Biochemist: The target is the LytTR family transcriptional regulator DNA-binding domain-containing protein from Telluribacter sp.

Target sequence: MRLLNQRHEATLVYIGSFTSIIPQEVIRLEAQRNYTLVYQANGRQLLVSRTLKVVEEALQVHIPLLRISRKEAINLMHVQKHLEDGDLLLHDQSRVTPSRRKVKTVKWHLLRKQLYH

Starting minibinder: EEVEDFVDDEEFRAIVEGMSEREIEDELEQWKEIARAAAEARGEDPAAIREGARLLRVTIRKIERLLALIDNPRILRELRYLLRVMKRLLRRLQ

Folding the sequences together gives this model.
Amino acid sequence: MRLLNQRHEATLVYIGSFTSIIPQEVIRLEAQRNYTLVYQANGRQLLVSRTLKVVEEALQVHIPLLRISRKEAINLMHVQKHLEDGDLLLHDQSRVTPSRRKVKTVKWHLLRKQLYH
Amino acid sequence: EEVEDFVDDEEFRAIVEGMSEREIEDELEQWKEIARAAAEARGEDPAAIREGARLLRVTIRKIERLLALIDNPRILRELRYLLRVMKRLLRRLQ
Repeated sequence: MRLLNQRHEATLVYIGSFTSIIPQEVIRLEAQRNYTLVYQANGRQLLVSRTLKVVEEALQVHIPLLRISRKEAINLMHVQKHLEDGDLLLHDQSRVTPSRRKVKTVKWHLLRKQLYH
Repeated sequence: EEVEDFVDDEEFRAIVEGMSEREIEDELEQWKEIARAAAEARGEDPAAIREGARLLRVTIRKIERLLALIDNPRILRELRYLLRVMKRLLRRLQ
């Protein structure tokens, strides 16, 4: 049984464009020019009129976001597997590719996550 | 695929009720940039056209929800203008 409704637990964070979200539901963020597409665990996508940097900063204090390229940040809680080719498989089965500059950073964060859990 | 953007109606209302008119107007300024970007998407590759249409559909839906909640006449006029412009642009992209 999940903790009964955790009616005080669902913290909504405003991320712009008349949109608030539960940070733990975020799987990844994708930049689209000056706007951000937010991918959620329920399979839905939210489009907000804020840059990736701004949305990332709003959410980063709540979840372990890692920027893996100019266009993408991922929630480390939703990484299912780090594949041998360097790609990351996320819990929604999407597959993302870190930029070359981010490969060592991604490895470090995933190793650190694994060492604590 | 459905980029539906949205929090539920009660939550959307709560967000809007918590915003000042200035904050609402600031968001609408960002939406004017969406309209400009969509107007400039003409002649782009199919992916850019799909992206522009997606942005317009999401924004149009939010405008429609705001029209049900806002009672300031100046903001309503701006919302109605943006709605007309964005619907016209969306038709041109499809």

Structural biologist: Every structure and binding outcome here is a computed prediction, not an assay result.

Biochemist: What do the binder replacements Glu4→Asp and Glu27→Gln do?

Structural biologist: Predicted binding is greatly reduced, with no reliable pose. Loop residue Glu4 only grazes the target, but Glu27 in helix 2 hydrogen-bonds to target Tyr14 and the Ser17 backbone, touches Phe18 and forms a salt bridge with Arg50. Losing that charge is the likelier cause, though neither replacement is isolated.

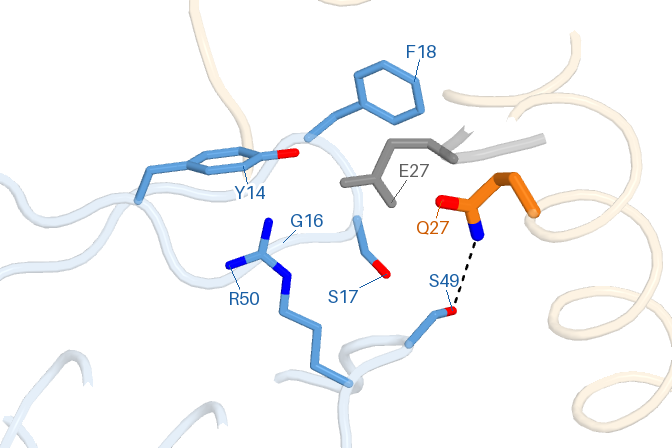
Glu27→Gln near target Tyr14, Ser17, Phe18 and Arg50, with the old side chain gray, the new orange and target residues blue. Throughout, dashed lines are the polar contacts of just the one model drawn; only those that persist from model to model count as bonds in the text.

Biochemist: And Phe6→Gln with Thr59→Phe?

Structural biologist: The pair is predicted to be beneficial and becomes the baseline. Loop position 6 gives up a backbone hydrogen bond to target Arg44, while Phe59 in helix 3 reaches target Ser49, where threonine makes no lasting contact. Binder Gln30 also gains a hydrogen bond to target Arg50. The ring may fill a gap, but the credit cannot be divided.

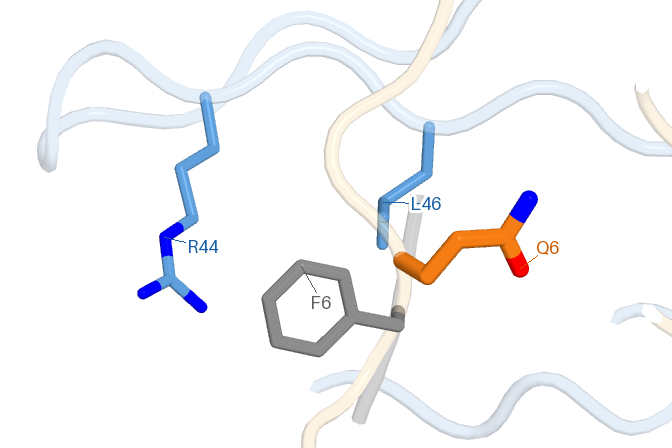
Phe6→Gln beside target Arg44 and Leu46.

Biochemist: What about Gln30→His in helix 2?

Structural biologist: Predicted binding is reduced. Histidine keeps the hydrogen bond to target Arg50 and rests against it, while binder Glu44 loses its salt bridge to target Arg33. The local contacts offer no clear explanation.

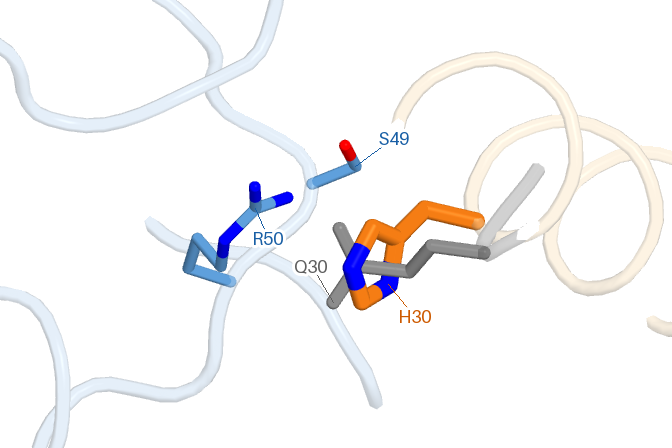
Gln30→His beside target Ser49 and Arg50.

Biochemist: How do Ala48→Trp and Phe59→Ser fare, both in helix 3?

Structural biologist: They are predicted to be strongly deleterious. Tryptophan lies against target Arg33, which alanine only brushes, but the salt bridge from binder Glu44 disappears. Ser59 loses the ring's contact with target Ser49. Either added bulk at 48 or lost bulk at 59 could be responsible.

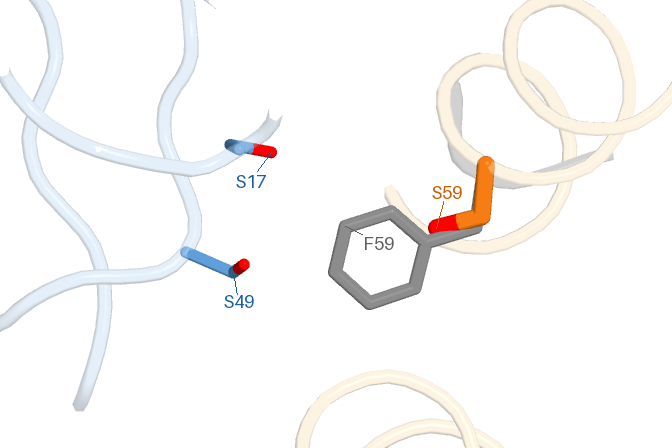
Phe59→Ser near target Ser17 and Ser49.

Biochemist: Suppose we take Ile24→Thr with Glu44→Arg?

Structural biologist: Predicted binding is essentially unchanged, so the baseline stays. In helix 2, threonine touches target Phe18 as isoleucine does. Arginine in the binder's loop forfeits the salt bridge to target Arg33. That bridge seems dispensable, although new contacts, including binder Val16 against target Phe18, may compensate.

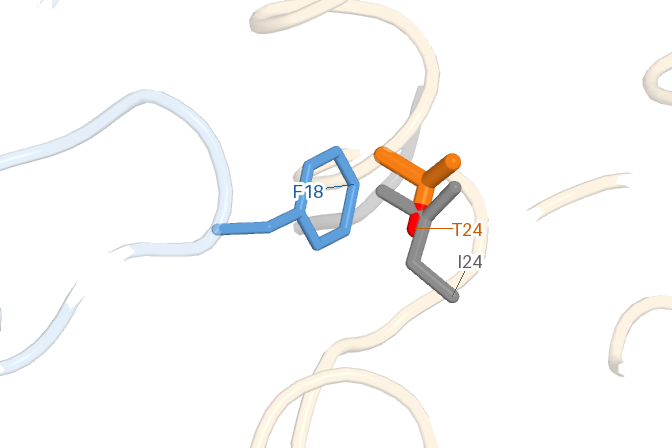
Ile24→Thr beside target Phe18.

Biochemist: What happens with Glu51→Arg?

Structural biologist: This is predicted to be deleterious. From helix 3, glutamate hydrogen-bonds to the backbone of target Arg33 and leans on that residue and Tyr35. Arginine only skims target Gln32 and Tyr35, perhaps because a positive charge is unwelcome near Arg33.

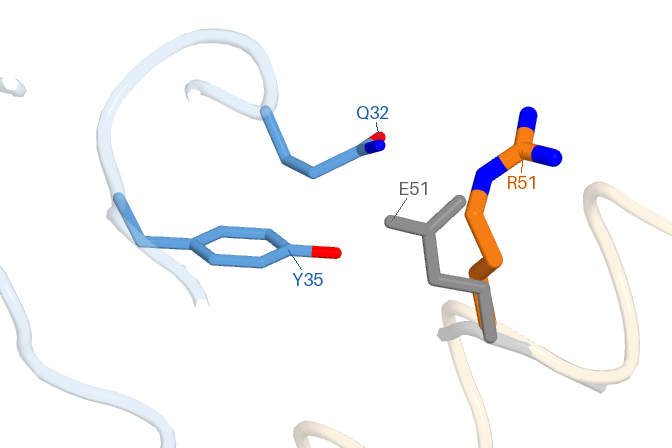
Glu51→Arg near target Gln32 and Tyr35, with the old binder laid onto the new pose.

Biochemist: And Glu11→Gln in helix 1?

Structural biologist: Predicted binding is improved, making this candidate the baseline. Glu11 has no persistent partner in the preceding baseline, whereas glutamine hydrogen-bonds to the backbone of target Ser20. An amide can donate a hydrogen bond as well as accept one, which may explain the gain.

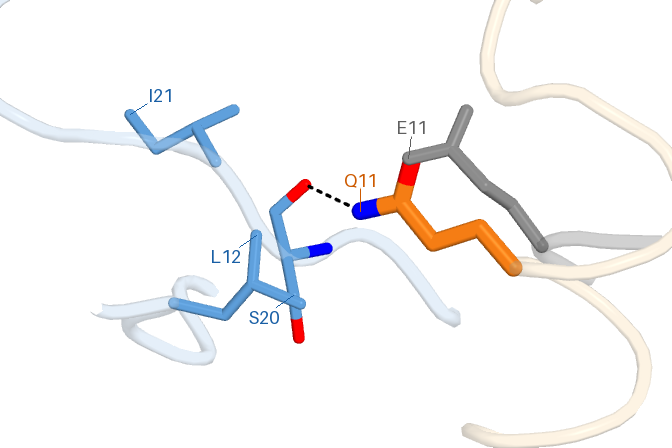
Glu11→Gln near target Leu12, Ser20 and Ile21.

Biochemist: What comes of Glu27→Lys with Val58→Ala?

Structural biologist: Predicted binding is sharply reduced, and the binder cannot be placed with confidence. Alanine trims a helix 3 side chain that touches target Leu47. Lysine puts a positive charge where glutamate pairs with target Arg50. I suspect the charge reversal, since the earlier candidate lacking Glu27 also has no reliable pose.

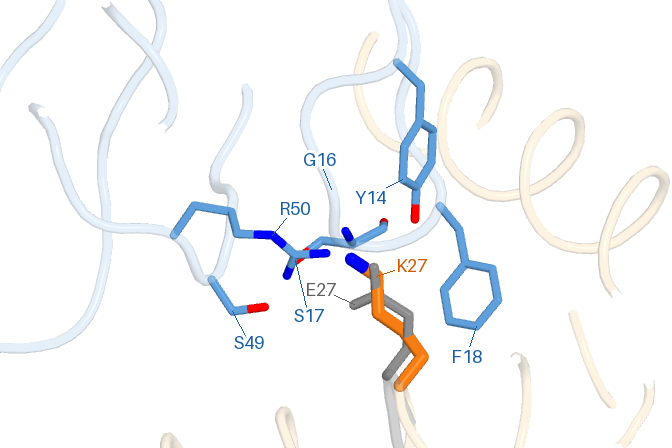
Glu27→Lys near target Tyr14, Ser17, Phe18 and Arg50, with the variant laid onto the earlier design's pose.

Biochemist: How about Gln11→Tyr and Leu66→Phe?

Structural biologist: Together they are predicted to be highly deleterious, leaving no trustworthy pose. They replace the amide bonded to target Ser20 and the helix 3 leucine lying against target Phe18. Either ring might be too bulky.

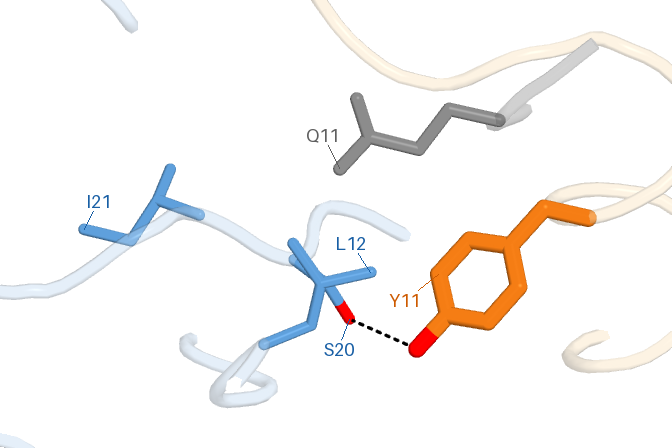
Gln11→Tyr near target Leu12, Ser20 and Ile21.

Biochemist: And the loop replacements Gln6→Ala and Met19→Gly?

Structural biologist: Predicted binding is much reduced, with the binder's position uncertain. In the baseline, Gln6 touches and hydrogen-bonds to target Arg44, and Met19 helps cover target Phe18. Glycine removes that hydrophobic cover and may loosen the loop, but alanine could contribute too.

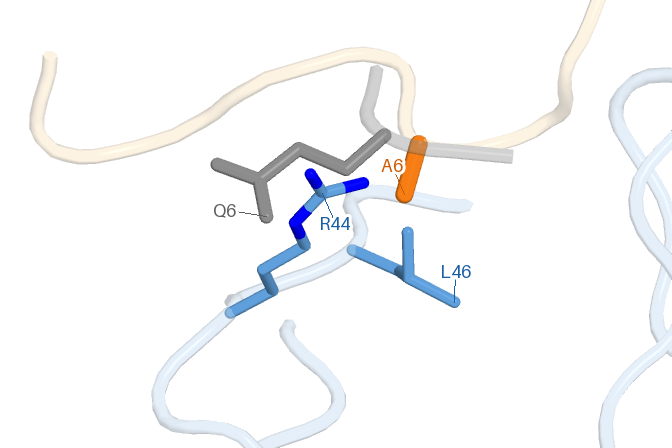
Gln6→Ala beside target Arg44 and Leu46.

Biochemist: What do Glu4→Arg and Arg54→Lys give?

Structural biologist: The combination is predicted to be deleterious. Arg4 gains a backbone-to-backbone hydrogen bond with target Gln45, but position 54 in helix 3 loses its own hydrogen bond to that residue, and lysine merely grazes target Tyr35. Arginine's reach may matter at 54, though this pair cannot establish it.

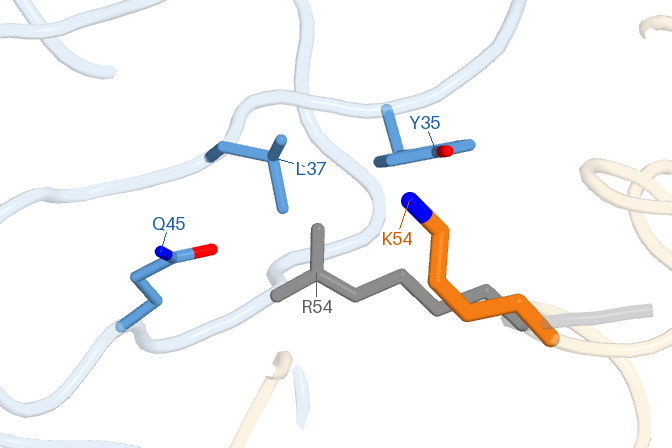
Arg54→Lys near target Tyr35, Leu37 and Gln45.

Biochemist: What about Leu66→Ile?

Structural biologist: Predicted binding is reduced. Both side chains touch target Phe18, so the contacts don't explain it. Isoleucine branches closer to the backbone and may suit the helix or the ring less well.

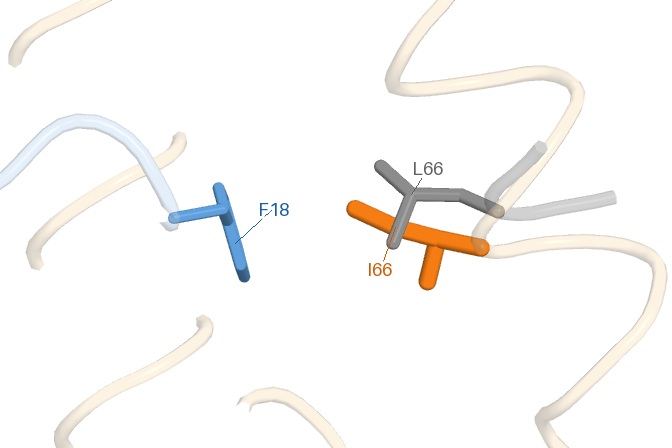
Leu66→Ile beside target Phe18.

Biochemist: How does Gln30→Phe do?

Structural biologist: It is predicted to be strongly deleterious. Glutamine's hydrogen bonds to target Ser49 and Arg50 give way to ring contacts with Tyr35, Leu47, Val48 and Ser49. The binder shifts, and its Gln11 and Ile15 lose hold of target Ser20. The new packing apparently comes at the expense of helix 1.

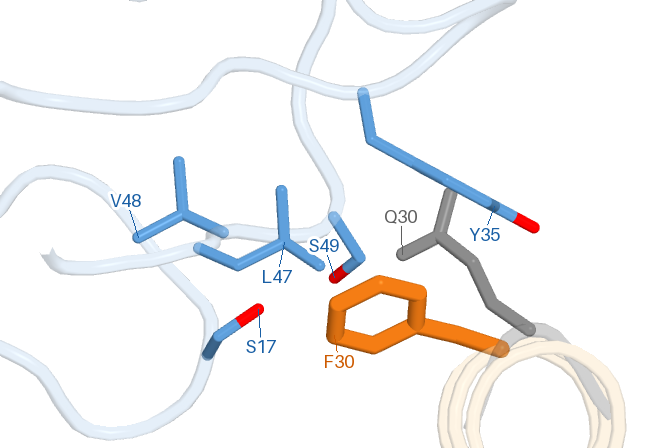
Gln30→Phe near target Tyr35, Leu47, Val48 and Ser49, with the old binder laid onto the new pose.

Biochemist: And Val58→Ala by itself?

Structural biologist: Predicted binding is improved, and this becomes the baseline. Alanine still touches target Leu47. Binder Ala48 gains contact with target Arg33, while binder Leu55 leaves target Leu47. The smaller side chain may let helix 3 settle better. This also points to Lys27 as the problem in the earlier pairing.

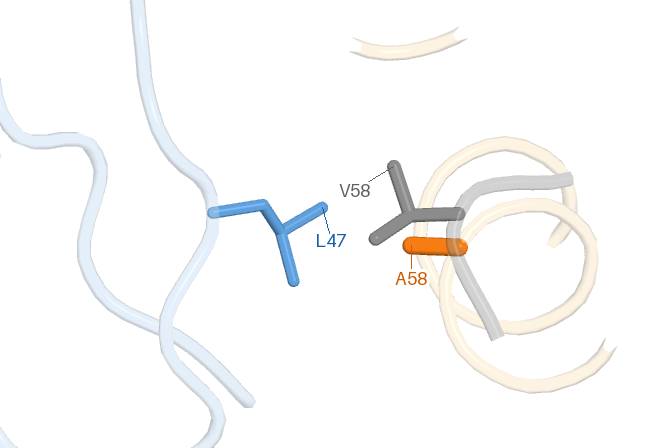
Val58→Ala beside target Leu47.

Biochemist: What follows from Gln30→His with Leu55→Val?

Structural biologist: Predicted binding is greatly reduced. Histidine loses the hydrogen bond to target Arg50, although valine in helix 3 keeps contact with target Tyr35 and adds Leu47. Binder Asp5 also loses its salt bridge to target Arg44 and its hydrogen bond to the Gln45 backbone. His30 is already unfavorable alone, so valine's share is unclear.

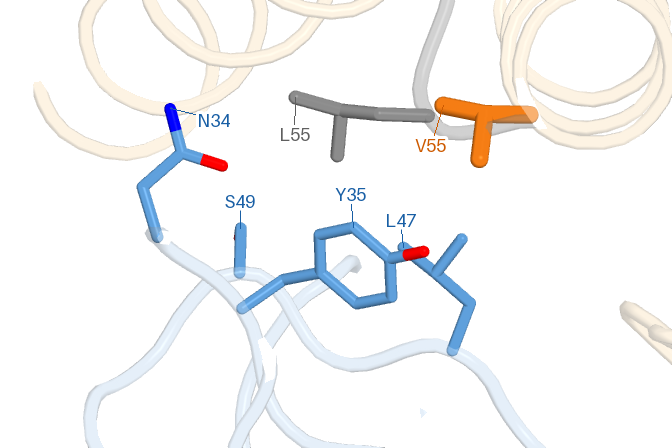
Leu55→Val near target Asn34, Tyr35, Leu47 and Ser49.

Biochemist: And Trp31→Phe in helix 2?

Structural biologist: This is predicted to be highly deleterious. Both rings lie against target Ser17 and Phe18, but phenylalanine lacks the indole nitrogen to hydrogen-bond with Ser49. Binder Asp5 again loses its links to target Arg44 and Gln45. An aromatic ring alone seems insufficient here.

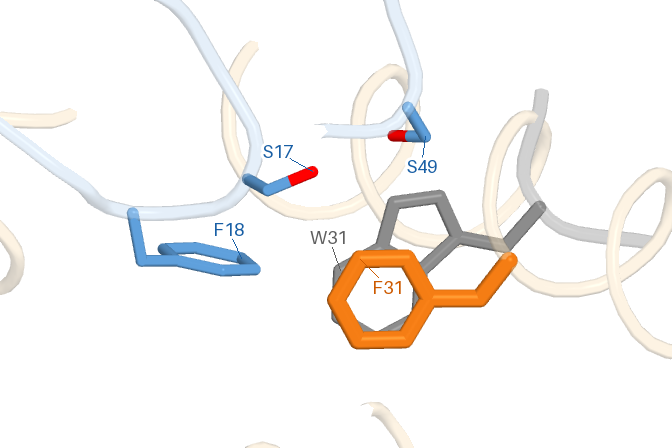
Trp31→Phe near target Ser17, Phe18 and Ser49.

Biochemist: Which design is best overall?

Structural biologist: The one carrying Phe6→Gln, Glu11→Gln, Val58→Ala and Thr59→Phe. Its modelled interface is confident, and predicted binding is greatly improved over the start.

Final minibinder: EEVEDQVDDEQFRAIVEGMSEREIEDELEQWKEIARAAAEARGEDPAAIREGARLLRAFIRKIERLLALIDNPRILRELRYLLRVMKRLLRRLQ

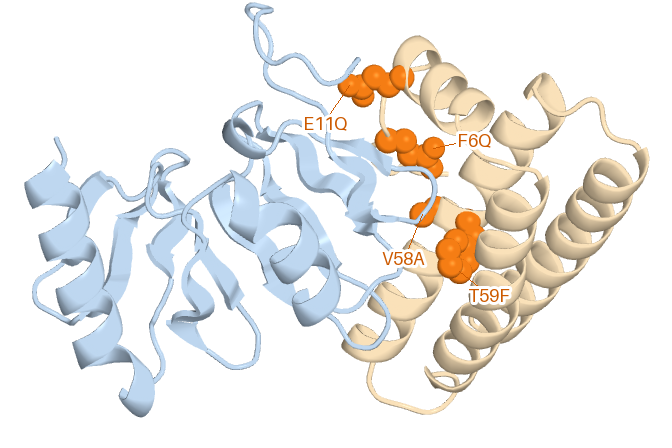
The final complex, with the target pale blue, the binder pale orange and side chains differing from the start as orange spheres.

Biochemist: So what does this target want from a binder?

Structural biologist: The predictions favor hydrophobic cover around target Phe18, supplied by binder Phe12, Ile15, Met19, Ile24, Trp31 and Leu66. Beside it, they favor precise polar partners: binder Glu27 and Gln30 for target Arg50, Trp31 for Ser49, and Lys62 for Ser17, Thr19 and the Leu47 backbone. Further out, binder Asp5 pairs with target Arg44, Arg54 with Gln45, and Glu51 lies against Tyr35.

They also favor glutamine at binder position 11, a small side chain at 58 facing target Leu47, and possibly a large one at 59. Positions 24 and 44 appear more tolerant. The predictions disfavor histidine or phenylalanine at 30, phenylalanine at 31, arginine at 51, isoleucine at 66 and, judging from paired replacements, losing the negative charge at 27.